# Varying a minibinder against an Actinomycetes oxidoreductase

An arginine on one of the target's strands offers a binder three things at once: a positive charge, a long side chain to lie against and a backbone open to hydrogen bonds. The target is a pyridine nucleotide-disulfide oxidoreductase from Actinomycetes, or possibly one domain of it, and its partner here is a 94-residue minibinder. All structures and binding effects below are model predictions, so experiments might show something different.

Target sequence: MTISADDVRRLLASDVADPVLVLIQGHTDVVPAGRLDTDDYRGALRVISKSDLIGQTDGAQLSEQQMAEEAAKLDSEISNLGA

Starting binder: QNFGSAGSAREQLLEVIEEYRDDPEVILRLMNNVAYVQAHKAKEHIQFLIDFANMLVDVEEENPDIAGTIDEFLEEHPQLQALVEEAKAERAAQ

Structure prediction before any mutation:
């Protein structure tokens, strides 16, 4: 599994500007959207923004199990390639 | 793409090609990040690498100017390179 419940927790807990969960160089990271077009993060694979995740969960506070379920959904989606 | 909805890996690759076609390092980084995901999934099911190979053939056909960058990427991913060659041969036989 590439995306974990801890990644979802870190994204939701982040107070940087417009946080985005990305995969880069074999690890996940939570970065402000404004940094995605910088040398450090150009070419990162974007997984989901905090804003989009909150929209999908209707603003609900997520239990540990719900974070794990969301992580499994994201893990499946990121490997689907868009076929 | 707004950051509220991350597009698929295919969509993100096409976006990076459109914006950074003169900076192949950025394109290579995205392809390597996708490779990390597909290689992890391929441990259980090789179809994830086959799907990635077919995506790269599609992308090359749509964007022939970055074929050299794709070739550079594949040199570091020999299992995927073999799958890309098989996909191209199959399409040519049609």
């Amino acid at each position: 599994m590439t995306i974990s419940a801890d990644d979802v927790r870190r994204l939701l807990a982040s107070d940087v500007a417009d946080p985005v969960l990305v995969l880069i160089q074999g690890h996940t990271d939570v970065v402000p959207a404004g940094r995605l077009d910088t040398d450090d993060y150009r070419g990162a694979l974007r997984v989901i923004s905090k804003s989009d995740l909150i929209g999908q969960t209707d603003g609900a506070q997520l239990s540990e199990q719900q974070m794990a379920e969301e992580a499994a959904k994201l893990d499946s989606e990121i490997s689907n390639l868009g076929a | 793409q707004n950051f509220g909805s991350a597009g698929s890996a295919r969509e993100q690759l096409l976006e990076v090609i459109e914006e950074y076609r003169d900076d192949p390092e950025v394109i290579l980084r995205l392809m390597n990040n996708v490779a990390y995901v597909q290689a992890h999934k391929a441990k259980e099911h090789i179809q994830f690498l086959i799907d990635f190979a077919n995506m790269l053939v599609d992308v090359e056909e749509e964007n022939p100017d970055i074929a050299g960058t794709i070739d550079e990427f594949l040199e570091e991913h020999p299992q995927l390179q073999a799958l890309v060659e098989e996909a191209k041969a199959e399409r040519a036989a049609q």

That arginine is target R46, which faces the binder's opening loop and first helix. The binder's second helix lies across target L23 to G26 and R42 to L45, while several parts of the binder meet the target's far end, from D75 to L81. Each step is compared with the parent, meaning the best design so far. Residues belong to the binder unless marked as the target's.

## F48D

Does F48D improve predicted binding to the target? No, it is a regression.

In the parent, F48 on the third helix rests against target S79. Aspartate replaces that broad, nonpolar ring with a small charged group that is costly to shield from water. This may be why the variant cannot be placed reliably on the target. F48 stays.

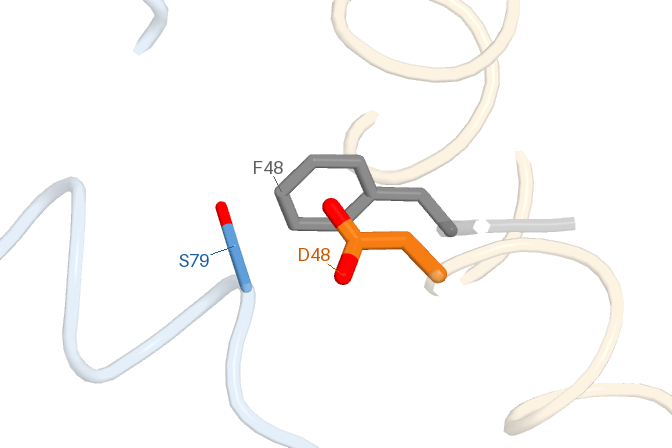
F48D beside target S79, with the old side chain in gray, the new one in orange and the target's residues in blue. Each close-up shows one of several predicted models, with close polar atoms joined by dashes; the text counts only contacts that most of the models share.

## Y36T

Does Y36T reduce binding? Yes, it is predicted to.

Y36, on the second helix, lies against target T2, L23 and G26 and hydrogen-bonds to the backbone of that glycine. Threonine keeps a hydroxyl but probably lacks the reach to cover this patch, and it is less suited to a helix. The variant's position on the target is uncertain, and tyrosine is retained.

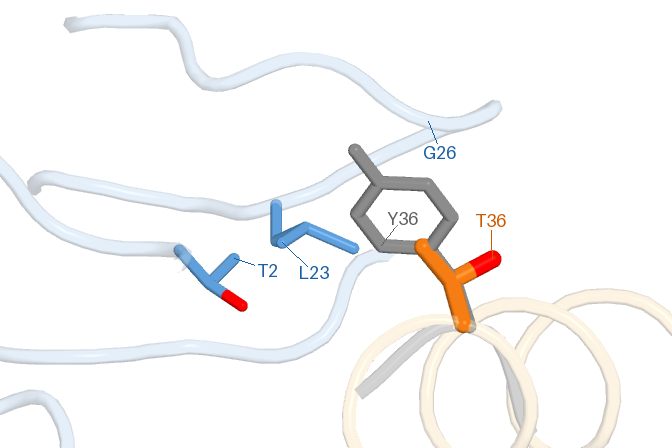
Y36T with target T2, L23 and G26.

## E18A

Is E18A expected to enhance affinity or reduce it? It is expected to enhance it.

Position 18 is on the first helix, where neither glutamate nor alanine keeps up any contact with the target, so the contacts do not explain the gain. Alanine favors helices and might steady this one. The E18A variant becomes the parent.

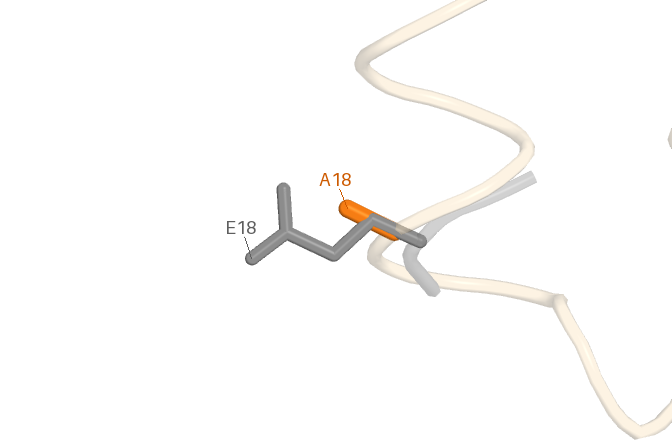
E18A, with no target residue near enough to be drawn.

## S8T

Does the S8T variant bind less well than the parent? No, it is predicted to bind better.

S8, in the opening loop, only grazes target N80. Threonine settles against target L81 and G82 and hydrogen-bonds to the backbone of that leucine. Nearby, A6 gains a backbone hydrogen bond to target R46. The extra methyl group plausibly adds packing and restricts the loop to a shape that suits both patches. S8T is carried forward with E18A.

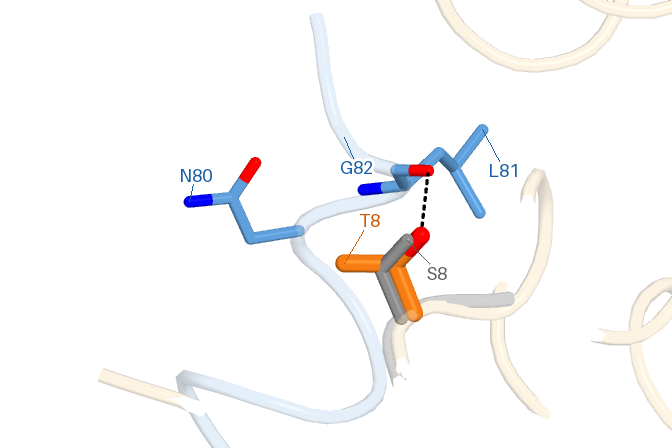
S8T with target N80, L81 and G82.

## A6G

Is A6G bad news for binding? Yes, predicted binding suffers badly.

In the parent, A6 nestles against target R46 and V47 as well as making its backbone hydrogen bond to the arginine. Glycine could in principle keep that bond, but it has no methyl group for packing and makes a loop more flexible. Either change could explain why no dependable bound arrangement emerges. A6 stays.

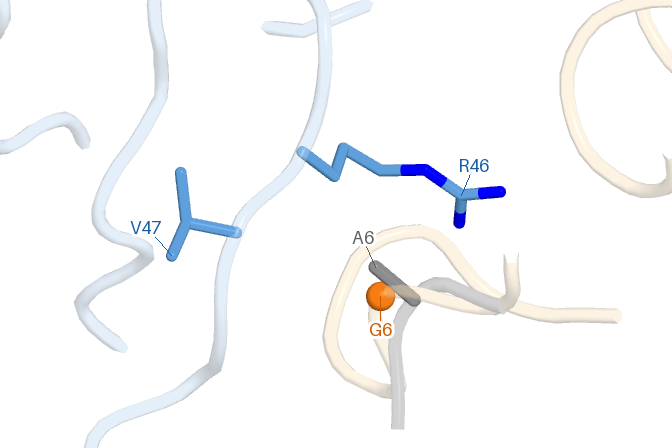
A6G with target R46 and V47.

## L30K

How does L30K affect binding? The predicted impact is strongly negative.

L30, on the second helix, covers target G43 and L45, and its backbone hydrogen-bonds to the backbone of that glycine. Lysine would bring a charge into this close, largely nonpolar contact, which is the likely difficulty. The model cannot settle on a placement for the variant, and leucine is kept.

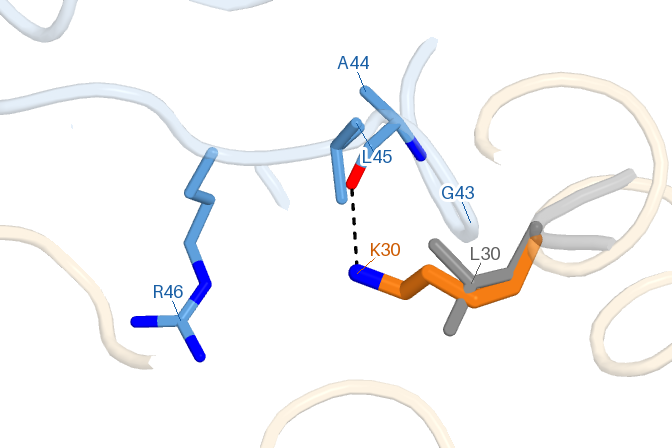
L30K with target G43, A44, L45 and R46.

## N33G

Is N33G an improvement? No, it is a large regression in computed binding.

N33, one turn further along the second helix, touches target I24 and hydrogen-bonds to the backbones of target Q25 and G43. Its small amide is well suited to linking these two loops. Glycine removes the amide and probably loosens the helix too. The modelled complex becomes uncertain, and N33 stays.

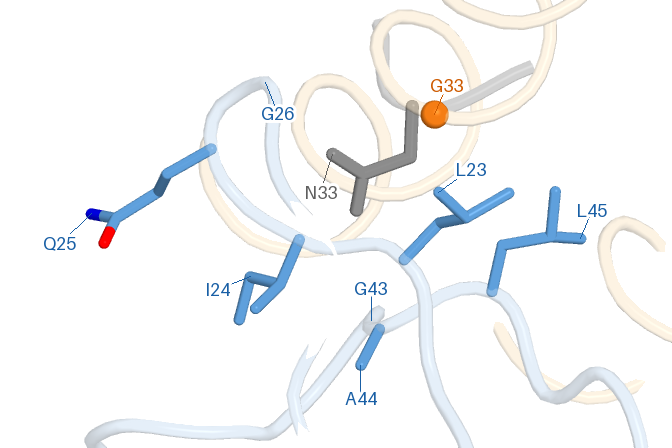
N33G between target L23 to G26 and G43 to L45.

## D51S

Does D51S reduce binding? Yes, modelled binding falls.

Aspartate at this third-helix position only brushes target L81, and serine does the same, so the contacts leave the loss unexplained. An effect within the binder itself is possible. The parent keeps D51.

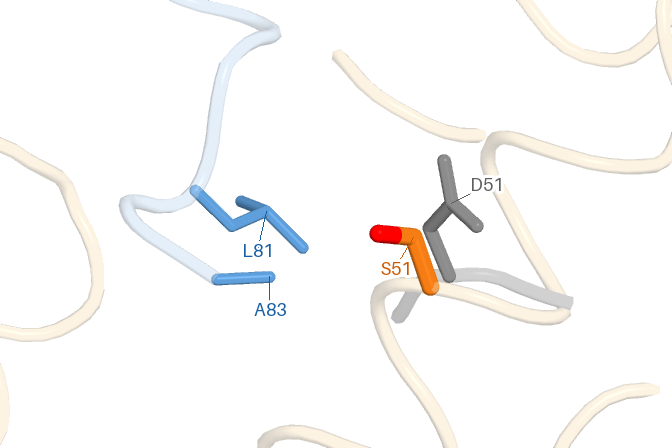
D51S with target L81 and A83.

## T8G

Is T8G expected to raise or lower affinity? It is expected to lower it.

Glycine gives up the threonine's packing against target L81 and G82 and its hydrogen bond to the leucine's backbone. Two neighbors also lose backbone hydrogen bonds: A6 to target R46, and R10 to target L81. Together with the earlier serine comparison, this suggests that threonine helps organize the opening loop. T8 stays.

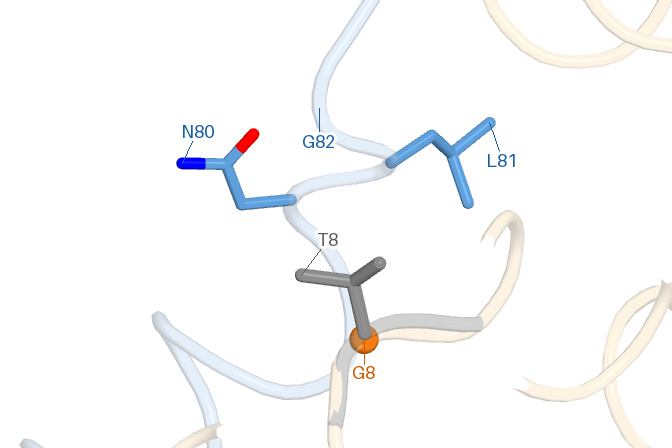
T8G with target N80, L81 and G82.

## Q12E

Does the Q12E variant bind less well than the parent? Yes, far less well in the prediction.

Q12, on the first helix, lies along target R46 and hydrogen-bonds to its backbone. A glutamate beside an arginine can look attractive, but glutamine's amide can donate a hydrogen bond and a charged carboxylate cannot. Losing that donor may be why the variant has no convincing fit to the target. Glutamine is retained.

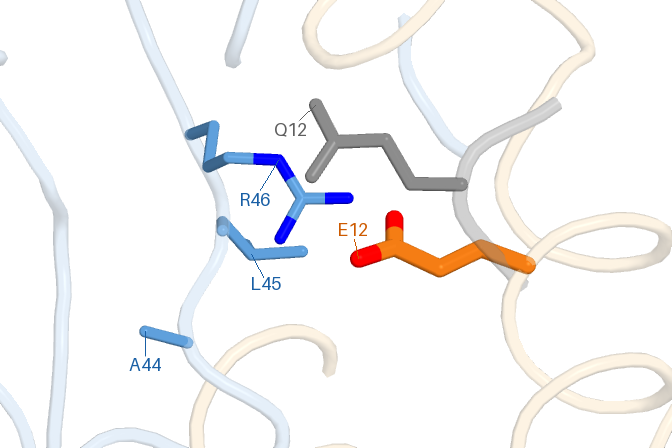
Q12E with target A44, L45 and R46.

## R10V

Does R10V spell trouble for binding? Yes, computed binding drops sharply.

R10, early in the first helix, shares a backbone-to-backbone hydrogen bond with target L81. Valine has the same backbone atoms, so that contact alone does not explain the result, and there is no trustworthy complex to inspect. Valine's branching close to the backbone might disturb the local shape. R10 stays.

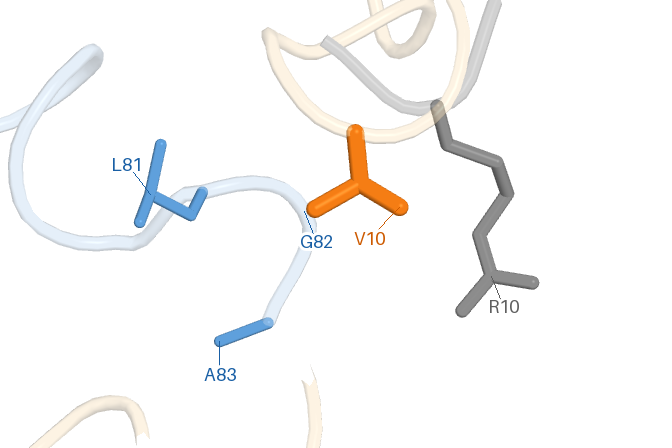
R10V with target L81, G82 and A83.

## D23E and A39R

What is the impact of D23E and A39R together? It is predicted to be strongly positive.

Neither loop position has a lasting target contact in the parent. The longer E23 now reaches target R42 to form a salt bridge. R39 forms another with target D75, hydrogen-bonds to its backbone and leans on target S79.

The surrounding contacts shift. Q38 leaves target L81 and gains a backbone hydrogen bond to target T2, while F48 gains packing on that leucine. Y20 loses its hydrogen bond to target R42, and K41 its salt bridge with target D75. The new charge pairs appear to outweigh these losses, though neither mutation can be credited alone. Both are carried forward.

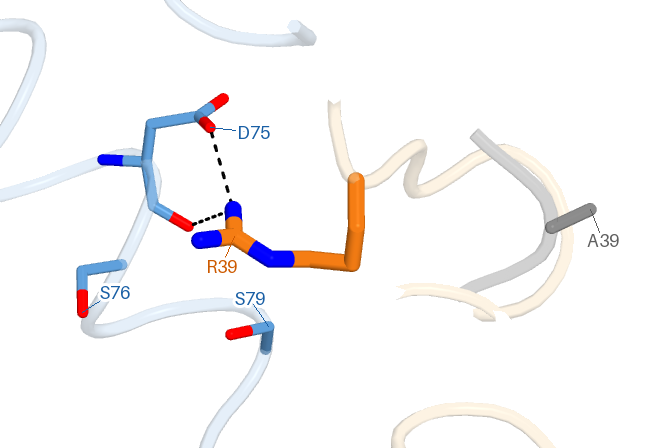
A39R with target D75, S76 and S79, the old binder laid onto the new pose.

## N33Y

Does N33Y represent an improvement in binding? No, the model predicts a large regression.

In this parent, N33 fits against target L23 and I24 while bonding to the backbones of target Q25 and G43. Tyrosine is probably too bulky for the space and unable to reproduce those bonds, and its binding mode is unresolved. With glycine also faring poorly, the position seems to need both asparagine's size and its chemistry. N33 stays.

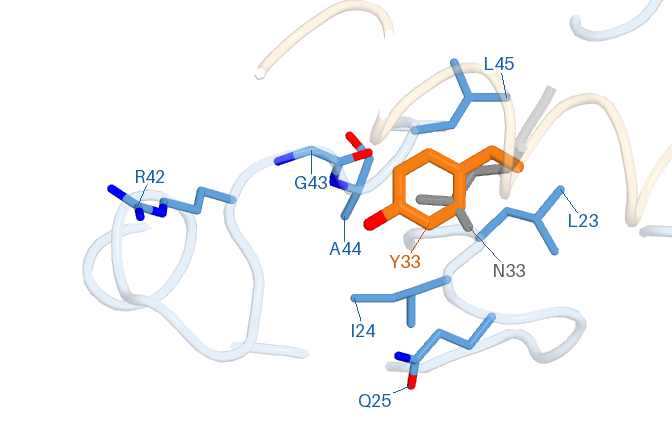
N33Y laid onto the parent's pose, with target L23 to Q25 and R42 to L45.

## E15D

Does E15D weaken binding? No, predicted binding holds about level.

E15, on the first helix, forms a salt bridge with target R46, which the shorter aspartate scarcely reaches. The bridge therefore seems to contribute little, as is common for charge pairs exposed to water. With no gain from the mutation, the parent is unchanged.

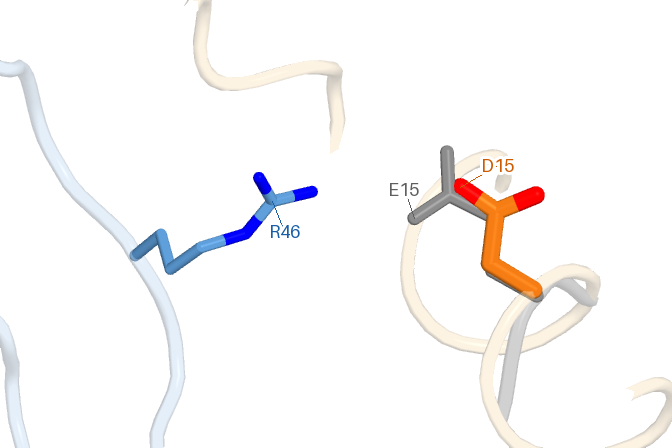
E15D with target R46.

## L30E and R39K

Are L30E and R39K together expected to enhance or reduce affinity? They are expected to reduce it greatly.

Glutamate puts a charge where L30 meets target G43 and L45. Lysine preserves the charge that R39 offers target D75, but has less reach and fewer ways to hydrogen-bond. The variant cannot be positioned with confidence. The earlier L30K result makes L30E the likelier cause, although this step cannot separate the two. Neither is kept.

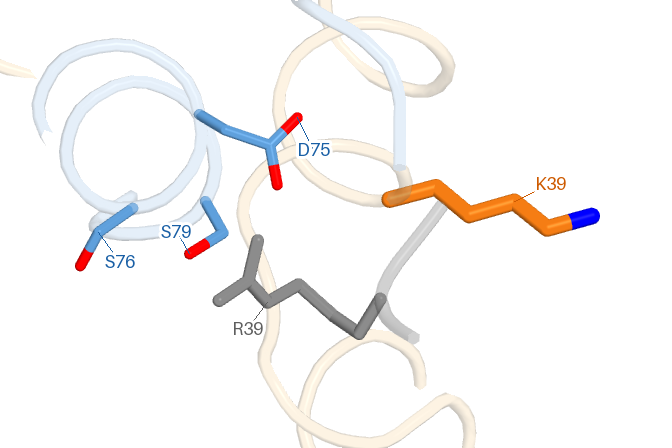
R39K laid onto the parent's pose, with target D75, S76 and S79.

## Y20A and R29E

Does the variant with Y20A and R29E bind less well than the parent? Yes, according to the prediction.

The loop residue Y20 rests on target R42, which alanine hardly meets. R29, on the second helix, hydrogen-bonds to the backbones of target D39, D40 and R42 and lies against target I24 and G43. Glutamate keeps only the glycine contact, probably because it cannot donate those bonds and faces an acidic loop.

Elsewhere, Q38 trades its bond to target T2 for packing on target S79 and L81, and K41 regains its salt bridge with target D75. R39 loses its packing on target S79, as does F48 on target L81. Each mutation's share of the loss is unknown, and both are dropped.

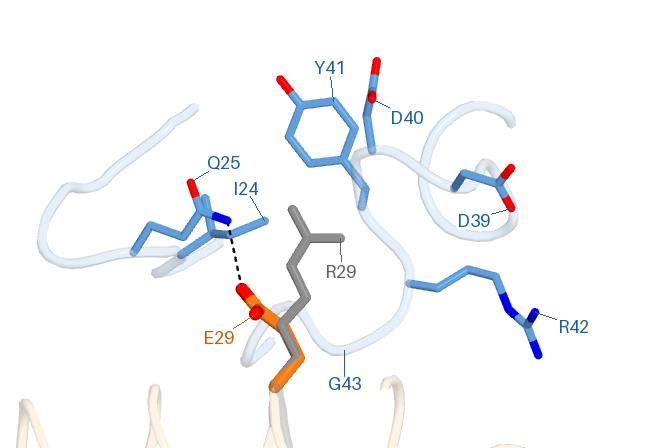
R29E with target I24, Q25 and D39 to G43.

## E15K

Is E15K bad news for binding? No, it is predicted to be roughly neutral.

Lysine replaces the salt bridge to target R46 with a positive charge close to the arginine's own. Its flexibility and the surrounding water may soften the repulsion. As with E15D, the result suggests that this charge pair matters little. The parent keeps E15.

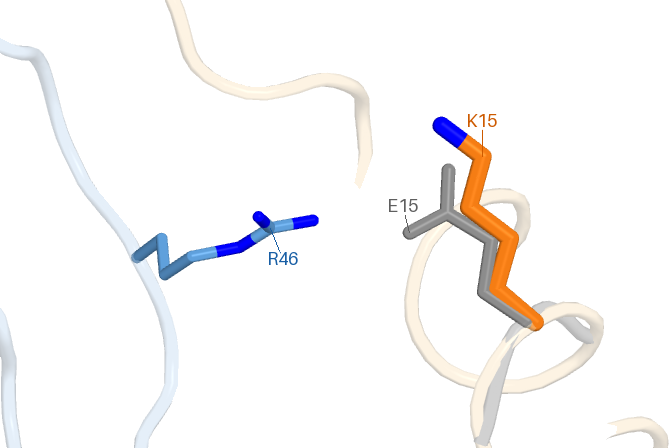
E15K with target R46.

## The design with S8T, E18A, D23E and A39R

The best design overall carries these four mutations and is predicted to bind far better than the starting binder.

Final sequence: QNFGSAGTAREQLLEVIAEYRDEPEVILRLMNNVAYVQRHKAKEHIQFLIDFANMLVDVEEENPDIAGTIDEFLEEHPQLQALVEEAKAERAAQ

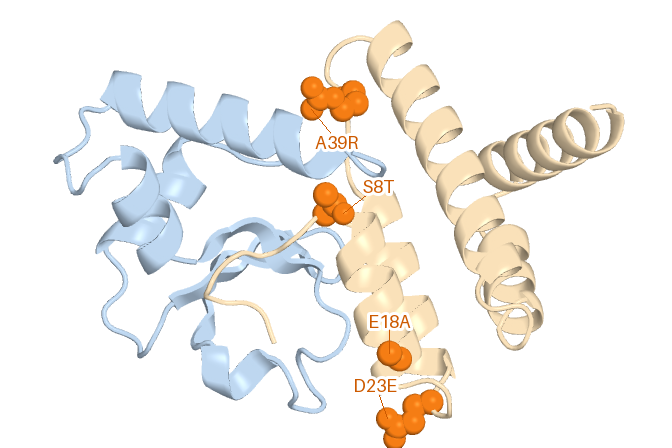
The whole final complex, with the target in pale blue, the binder in pale orange and the side chains that differ from the start as orange spheres.

## What this target wants from a binder

At the center, the predictions favor a close fit to the target's backbone. That means a nonpolar leucine at position 30 over target G43 and L45, and a compact asparagine at 33 linking target Q25 and G43. Around target R46, they favor alanine at 6 and a hydrogen-bond-donating glutamine at 12, while the charge at 15 makes little difference.

Toward the edges, they favor aromatic rings at 36 and 48, along with long, complementary charged side chains: E23 for target R42 and R39 for target D75, supported as a pair. Keeping Y20 and R29 beside the target's D39 to G43 loop is likewise supported only jointly. Threonine is preferred at 8, perhaps for shaping the loop, although its own contacts are not evident in the final complex. R10, A18 and D51 are also preferred, for reasons the contacts leave open.

The predictions argue against glycine at 6, 8 or 33, a bulky ring at 33, valine at 10 and threonine at 36. They also disfavor a charge at 30 and an acidic side chain at 12 or 48, even where, as at 12, a target arginine lies close by.